# Mutations of a minibinder against a bacterial plasmid stabilization protein

The target is a bacterial plasmid stabilization protein. Its site spans a helical face rich in aromatic side chains and a neighbouring region of strands and loops, where basic and hydrophobic residues mingle.

Target sequence: MRYLLSFLPEVEEDAVSAYVWYEEKYKGLGEEFLRAFYASTAEIARTPNLYPKIYKNFHRKLLKRFPYAVYFLIESGAVIVYGLFHCARNPYLIQEKINNRPS

Starting design, a 78-residue minibinder: NEELIEKFRELWEEVKPDFDDYEQIFEAFVVLNEIMEESDDDDEEIYELLNKFYTKLEEEGDEDLYLDLMERYMKMLQ

Predicted starting complex, target first:
């Protein structure tokens, strides 16, 4: 792994909430969601600068097959994941949330 | 892929007004997923397409529609 990968605690809550929703609807779909999420964060950690800054210094990467995006910062050889949010979520509210998450 | 994005935008103009033709909605859903699979890096345009489609799904308030589209799409890939 080229970049050290870390997650704010709120991101684990974001991922679990999505997992529960999908798994309750179809058995196994929550597992597919988590696989897509962790695959995306692994890709981010290898080449984080490929993904555009969309707000201040935050970068964003879309998940495959699920309408969610990972929000992260790059600091001194580390990737810090700040959020995992549904693509229909209000962008202003997303920005407000990630600005208020302590690192 | 500009061709897939243009195809989605054309389908979207047909689907958006009434959002009640399941086969057209599914076709747009399939194209949107193809765009997601073929993109190596994300850009604002792809995000905007996802935001448009999924916001409309939420406005119609029908979780069952989304789940049915997903189930059908996943079976199509098998």
């Amino acid at each position: 792994m080229r970049y050290l990968l870390s997650f704010l605690p709120e991101v684990e809550e974001d991922a679990v909430s999505a997992y529960v929703w999908y798994e309750e609807k179809y058995k196994g779909l929550g597992e597919e969601f988590l696989r897509a999420f962790y695959a995306s964060t692994a890709e981010i950690a290898r080449t984080p600068n490929l993904y555009p800054k969309i707000y201040k210094n935050f970068h964003r990467k879309l998940l495959k097959r699920f309408p969610y995006a990972v929000y992260f910062l790059i600091e001194s050889g580390a990737v810090i994941v700040y959020g995992l949010f549904h693509c229909a979520r209000n962008p202003y509210l997303i920005q407000e949330k990630i600005n208020n998450r302590p690192s | 892929n500009e061709e897939l994005i243009e195809k989605f935008r054309e389908l979207w103009e047909e689907v958006k007004p009434d959002f009640d033709d399941y086969e057209q909605i599914f076709e747009a859903f399939v194209v949107l997923n193809e765009i997601m699979e073929e993109s190596d890096d994300d850009d604002e345009e792809i995000y905007e397409l996802l935001n448009k489609f999924y916001t409309k799904l939420e406005e119609e308030g029908d979780e069952d529609l989304y789940l049915d589209l997903m189930e059908r799409y996943m079976k199509m890939l098998q």

Binder helix 3 lies against target Arg60, Leu62, Pro67, His86 and Cys87, while helix 4 covers target Trp21, Tyr22, Lys25, Tyr26, Leu29 and Phe66. All structures and binding outcomes here come from computation, not measurement. Each mutant is built from and compared with the template, the best design up to that point, and mutations always refer to the binder.

## 1. E37D, T55F and M70W

Carrying E37D, T55F and M70W, the binder is predicted to interact with the target far more weakly than the starting design, which remains the template. Binder Met70 packs against target Phe66, whereas Glu37 and Thr55 only graze the target. The mutant cannot be placed reliably, so its contacts are unknown. Crowding by tryptophan is one possible cause.

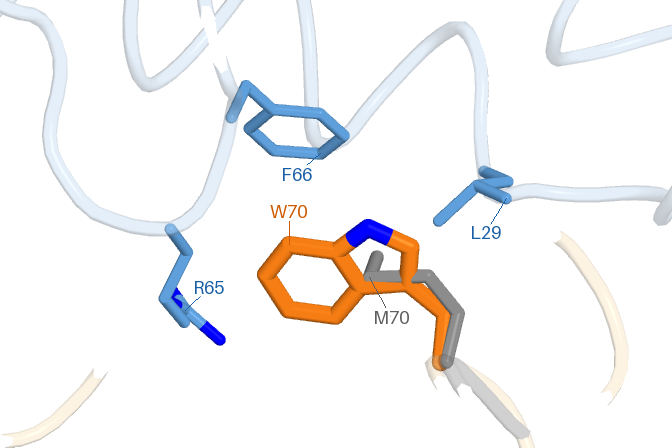
M70W, with the mutant laid onto the template's pose, shows the old side chain in gray, the new in orange and target Leu29, Arg65 and Phe66 in blue. These views use one predicted model apiece and draw its polar contacts as dashes; the description keeps to bonds found in a majority of the models.

## 2. D41E and E71A

The predicted affinity of the D41E/E71A mutant comes out ahead of the template's. In helix 4, binder Ala71 keeps the packing of Glu71 against target Tyr26 but gives up its hydrogen bond. Binder loop residue 41 skims target Leu50 and Tyr51 as before. Alanine may help by favoring the helix and avoiding burial of a charge, although neither mutation is tested alone. Both are carried forward.

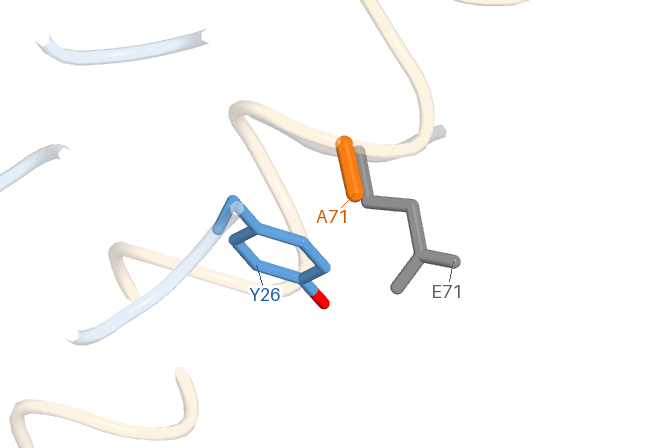
E71A beside target Tyr26.

## 3. F26L, E41S and K56S

Modelled binding by the F26L/E41S/K56S mutant trails that of the template. Binder Ser41 settles against target Leu50, but binder Ala71 loses its packing with target Tyr26. Binder positions 26 and 56 make no lasting target contact in either design, so any effect of theirs is probably indirect, through the fold. The template is unchanged.

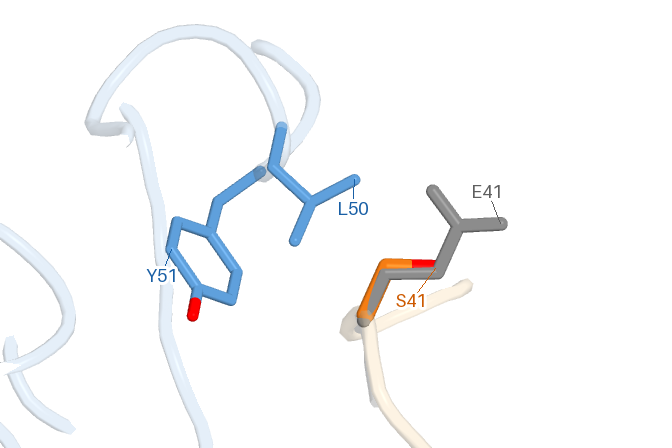
E41S with target Leu50 and Tyr51.

## 4. Y66E, L67A and M70I

With Y66E, L67A and M70I, the binder forms a stronger predicted interaction than the template does. All three lie in helix 4. Binder Tyr66 rests against target Trp21 and Tyr22 and hydrogen-bonds to the latter. Glu66 keeps that bond, adds one to target His86 and packs against His86 and Pro67. A carboxylate can accept hydrogen bonds from both tyrosine and histidine, which plausibly suits this spot.

Binder Ala67 still covers target Trp21 and Lys25 and now meets Tyr26, while binder Ile70 touches target Tyr22 as well as Phe66. Elsewhere, binder Asp64 gains a salt bridge to target Lys25, and binder Glu37 and Glu63 lose their packing with target Lys64 and Trp21, respectively. The more compact side chains may seat the helix better. All three mutations enter the template.

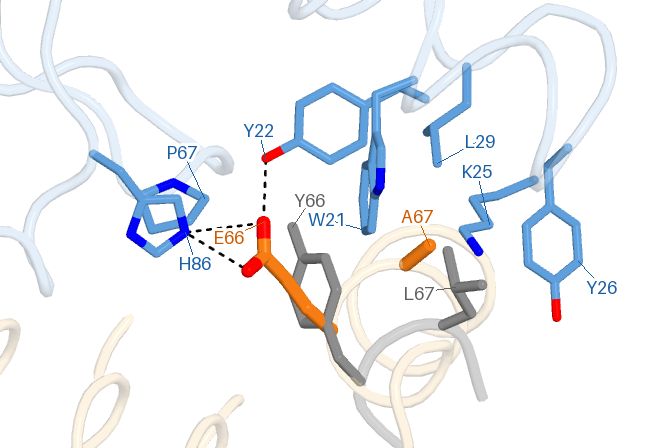
Y66E and L67A among target Trp21, Tyr22, Lys25, Tyr26, Pro67 and His86.

## 5. E44D, I46V and L50V

The computed affinity of the E44D/I46V/L50V mutant comes out even with that of the template, which is retained. Binder Asp44 preserves the salt bridge to target Arg60, and binder position 46 stays marginal. Binder Val50 keeps contact with target Cys87 but loses Leu62, suggesting that modest shortening is tolerated here.

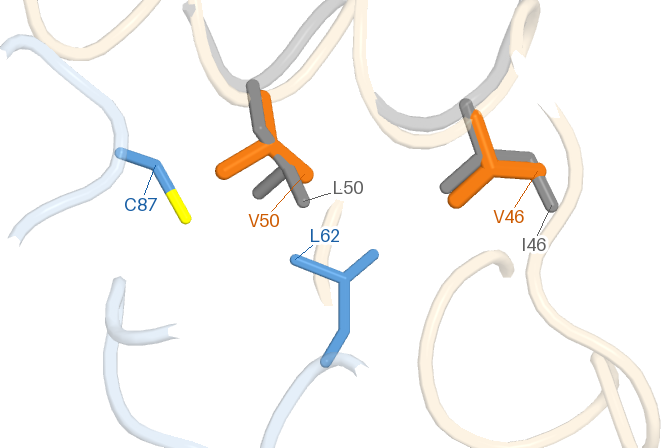
L50V and I46V with target Leu62 and Cys87.

## 6. E44D and Y54F

Predicted binding by the E44D/Y54F mutant resembles that of the template. Binder Asp44 again pairs with target Arg60, and binder Phe54 lies against target Pro67 and His86 just as tyrosine does. The hydroxyl appears dispensable. Neither mutation is kept.

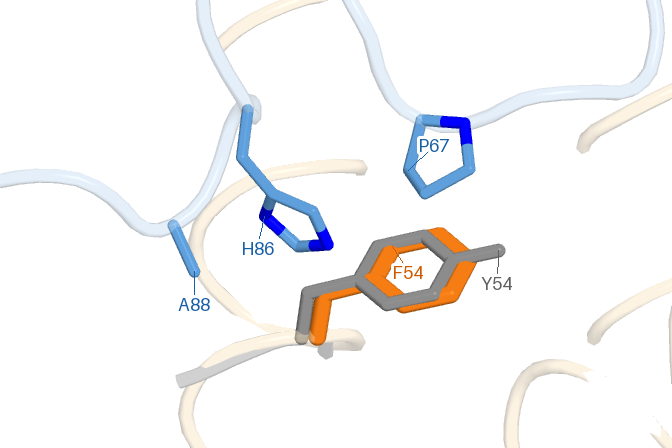
Y54F with target Pro67, His86 and Ala88.

## 7. Y54F and E63P

Carrying Y54F and E63P, the binder forms an interaction expected to match the template's. The ring at binder position 54 retains its contacts, and binder Pro63, like the glutamate it replaces, only brushes target Trp21 and Lys25. The loop before helix 4 seems to accommodate proline. The template stands.

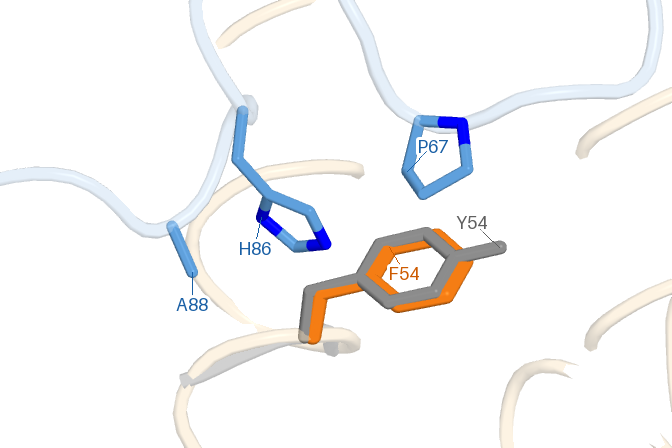
Y54F near target Pro67, His86 and Ala88.

## 8. K16D and N51A

Set against the template, the K16D/N51A mutant comes out level in predicted affinity and is not adopted. Binder position 16 has no persistent target contact. Binder Asn51 hydrogen-bonds to the backbone of target Cys87, which Ala51 scarcely reaches. That bond may add little, perhaps because water can replace it.

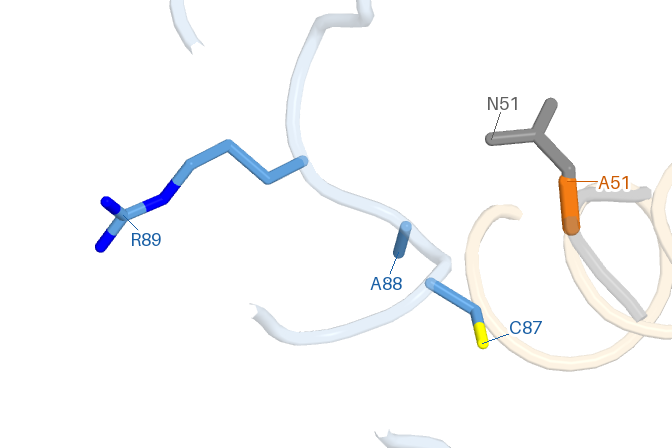
N51A with target Cys87, Ala88 and Arg89.

## 9. Y47N and E58D

Computed binding by the Y47N/E58D mutant falls short of the template's, and both mutations are dropped. Binder Tyr47 spans target Arg60, Leu62 and Cys87, whereas Asn47 only grazes the first two. Binder Asp42 and Glu44 also lose their salt bridges to target Arg60. New contacts, from binder Asp58 to target Ala88 and from binder Asn33 to the backbone of target Arg65, apparently do not compensate. The tyrosine may both cover hydrophobic surface and hold the arginine near its acidic partners.

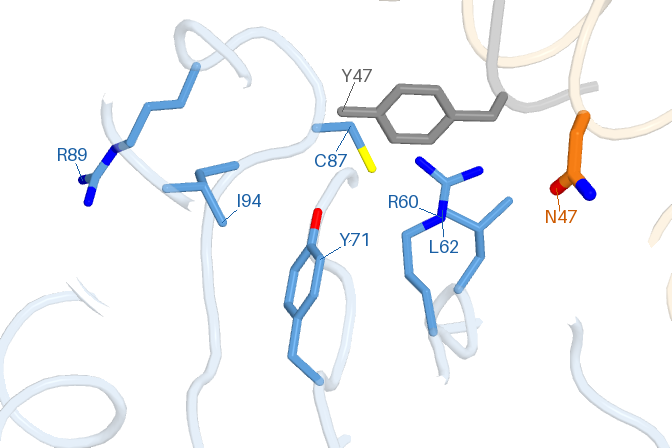
Y47N with target residues including Arg60, Leu62 and Cys87.

## 10. I46Y, A67Y and M74Q

With I46Y, A67Y and M74Q, the modelled interaction is far weaker than that of the template, which stays. Binder Tyr46 gains packing against target Leu62, but binder Tyr67 loses the contact that alanine makes with target Trp21. Binder Gln74 trades methionine's packing against target Glu32, Arg65 and Phe66 for a hydrogen bond to Arg65. Bulk at 67 and polarity at 74 could each unseat helix 4.

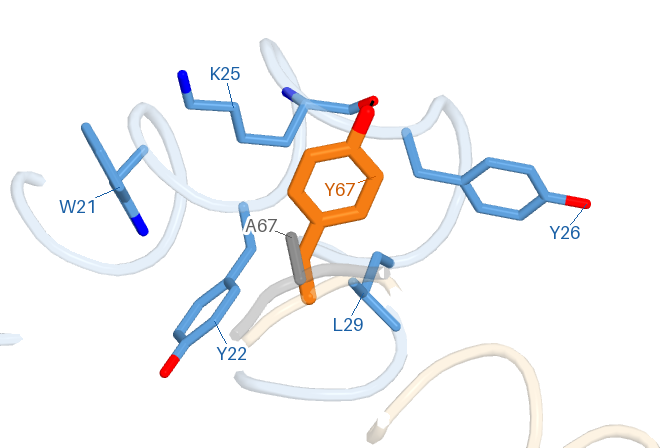
A67Y among target Trp21, Tyr22, Lys25, Tyr26 and Leu29.

## 11. E37D and E66Y

The predicted affinity of the E37D/E66Y mutant comes out far behind the template's, and it is set aside. Restored binder Tyr66 meets target Trp21 and bonds to Tyr22, but lacks glutamate's contacts with target His86 and Pro67. Binder Asp64, Ile70 and Met74 lose contacts with target Lys25, Phe66 and Glu32, respectively. Binder Asp37 gains a backbone hydrogen bond with target Lys64, and binder Met36 and Ile46 gain packing. The pattern suggests that the ring shifts helix 4, though E37D may contribute.

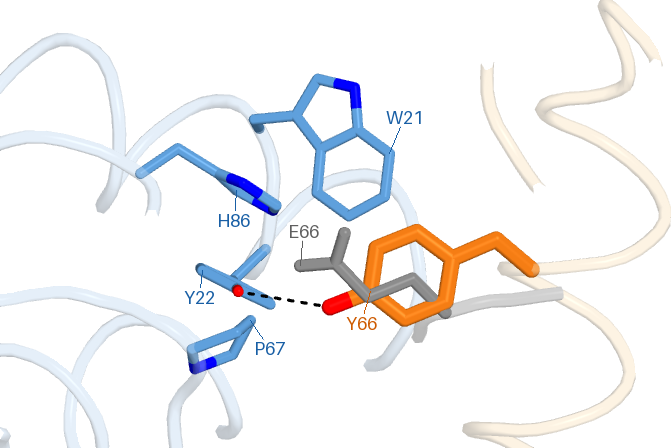
E66Y with target Trp21, Tyr22, Pro67 and His86.

## 12. Y54L, D68L and A71L

Binding by the Y54L/D68L/A71L mutant is predicted to trail that of the template, which is kept. Binder Leu54 adds contacts with target Cys87 and Ala88, and binder Leu71 reaches target Leu29. Binder Leu68, however, loses aspartate's hydrogen bond and packing with target Tyr26. Wider hydrophobic contact does not ensure a gain, and the contacts do not single out a cause.

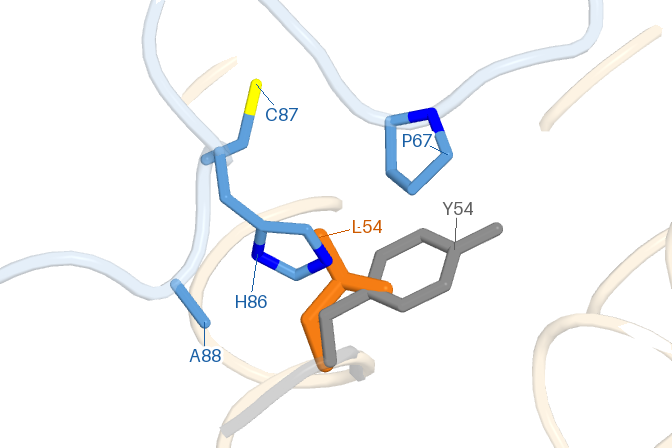
Y54L with target Pro67, His86, Cys87 and Ala88.

## 13. E41S and D68E

Carrying E41S and D68E, the binder matches the template in computed binding strength. Binder Ser41 stays at the fringe of target Leu50 and Tyr51. Binder Glu68 loses the contacts of Asp68 with target Tyr26, so that hydrogen bond seems inessential and is unlikely to explain mutant 12 alone. Neither mutation is carried forward.

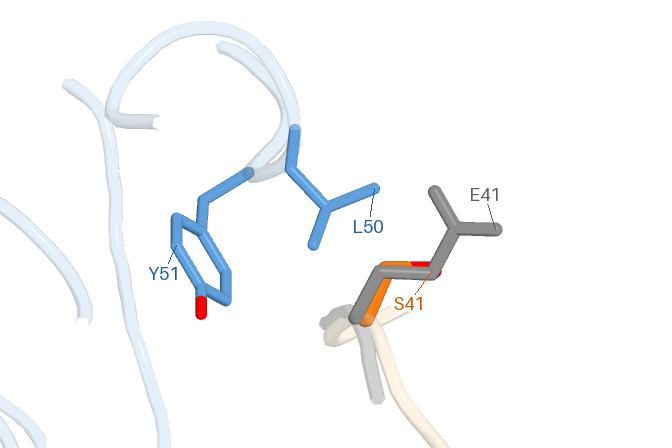
E41S near target Leu50 and Tyr51.

## 14. D40E, D42G and M74L

The modelled affinity of the D40E/D42G/M74L mutant comes out even, leaving the template in place. Binder Gly42 gives up aspartate's salt bridge to target Arg60 and its packing against Arg60 and Leu62. Binder Glu40 gains a salt bridge to target Lys64, though it approaches the like-charged target Glu43. Binder Leu74 holds target Glu32 and Arg65 but not Phe66. These changes may cancel, or each may be small.

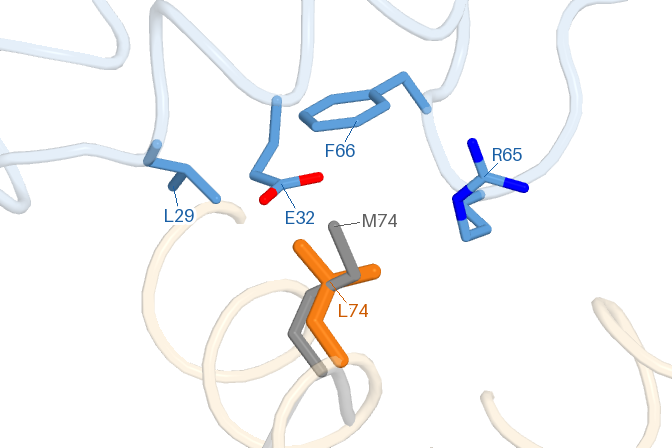
M74L with target Leu29, Glu32, Arg65 and Phe66.

## 15. D42G, E63S and I70F

Predicted binding by the D42G/E63S/I70F mutant lags far behind the template's, and the mutations are discarded. Binder Phe70 reaches target Leu29 and Pro67 in addition to Tyr22 and Phe66, but binder Glu66 loses its packing against target Pro67 and His86. Binder Gly42 again forfeits the bridge to target Arg60, and binder Ser63 loses only a faint contact. Since D42G and a change at 63 are tolerated in other mutants, crowding by phenylalanine is the likeliest explanation.

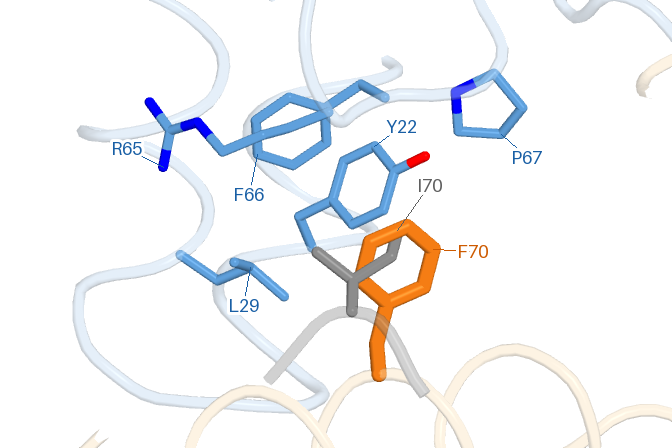
I70F among target Tyr22, Leu29, Arg65, Phe66 and Pro67.

## 16. E41A and D68Y

With E41A and D68Y, the binder forms a predicted interaction on a par with that of the template, which remains. Binder Ala41 hardly meets target Leu50, and binder Tyr68 replaces aspartate's hydrogen bond and packing with a glancing contact to target Tyr26. Both positions appear fairly permissive.

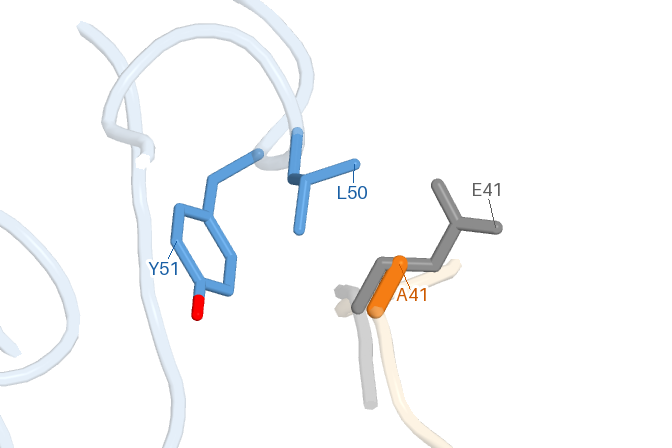
E41A with target Leu50 and Tyr51.

## 17. Y54F and L77E

The expected affinity of the Y54F/L77E mutant comes out level with the template's. Binder Phe54 again covers target Pro67 and His86. Binder Glu77 packs against target Arg65 and forms a salt bridge with it, where leucine makes little contact. The cost of shedding water may offset the attraction of this ion pair. The template is unchanged.

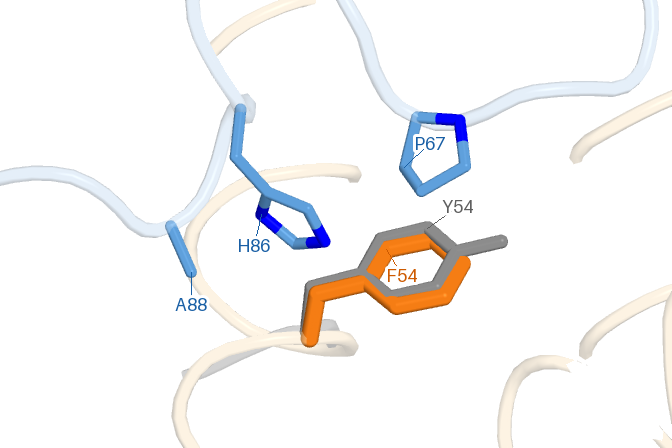
Y54F beside target Pro67, His86 and Ala88.

## 18. N51Y and E66W

Modelled binding by the N51Y/E66W mutant trails the template's by a wide margin, and neither mutation is kept. Binder Trp66 still lies against target Pro67 and His86 but makes no hydrogen bond to Tyr22 or His86. Binder Tyr51 exchanges asparagine's bond to the backbone of target Cys87 for packing against target Ala88 and Pro91, while binder Tyr47 picks up a bond to that backbone. The lost polar contacts at 66 probably matter, although bulk at 51 may too.

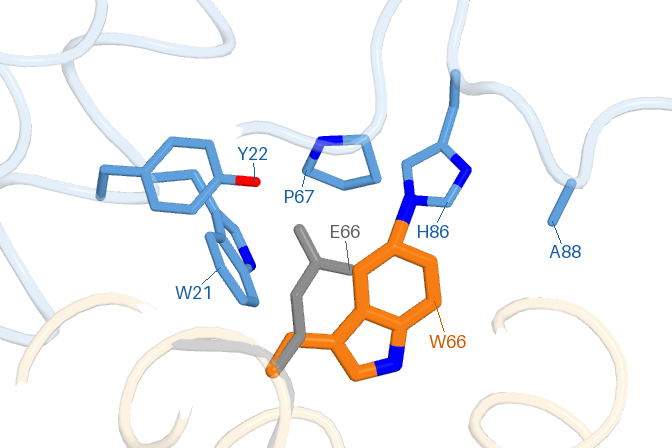
E66W with target Trp21, Tyr22, Pro67, His86 and Ala88.

## 19. E66M and A71Y

Carrying E66M and A71Y, the binder is predicted to interact more weakly than the template, which is retained. Binder Met66 keeps contact with target Pro67 but loses glutamate's hydrogen bonds, and binder Tyr71 meets target Tyr26 as alanine does. Binder helix 2 gains contacts, but in helix 3, Tyr47 and Leu50 lose target Cys87, and binder Tyr54 loses target His86. Glutamate at 66 may therefore help to position the binder as a whole, though A71Y could share responsibility.

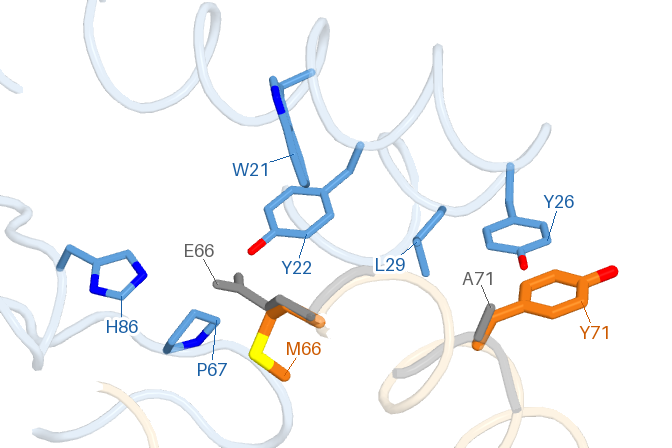
E66M and A71Y with target Trp21, Tyr22, Tyr26, Leu29, Pro67 and His86.

## The final design and what the target favors

Mutant 4 is the best design overall. It carries D41E, Y66E, L67A, M70I and E71A, its predicted binding is far better than that of the starting design, and its interface is modelled with confidence.

Final sequence: NEELIEKFRELWEEVKPDFDDYEQIFEAFVVLNEIMEESDEDDEEIYELLNKFYTKLEEEGDEDLEADLIARYMKMLQ

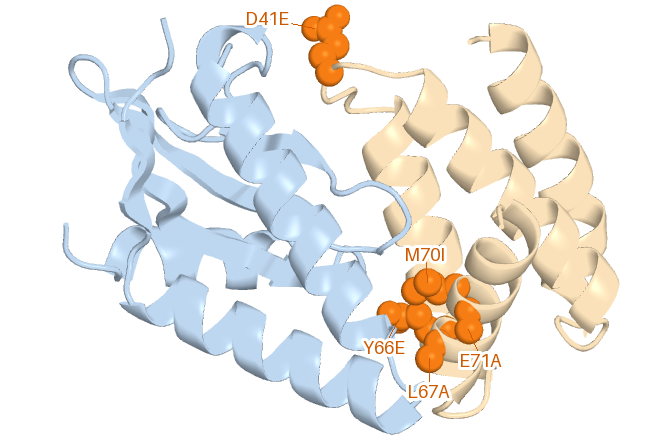
The whole final complex, with the target in pale blue, the binder in pale orange and side chains that differ from the start as orange spheres.

The predictions favor compact side chains where binder helix 4 meets the target's aromatic face: alanine at 67 and 71, isoleucine at 70, and a glutamate at 66 that links target Tyr22 and His86. Methionine or leucine suits binder position 74. In binder helix 3, they favor Tyr47 over target Arg60, Leu62 and Cys87, an aliphatic residue at binder position 50, and tyrosine or phenylalanine at 54. Either acidic residue at binder position 44 pairs with target Arg60, while binder positions 41, 63 and 68 allow some variety.

Because the mutations come in groups, individual effects remain inferences. With that caveat, the predictions argue against replacing binder Glu66 with an aromatic or nonpolar residue, placing large rings at 67 or 70, and exchanging binder Tyr47 or Met74 for a polar amide.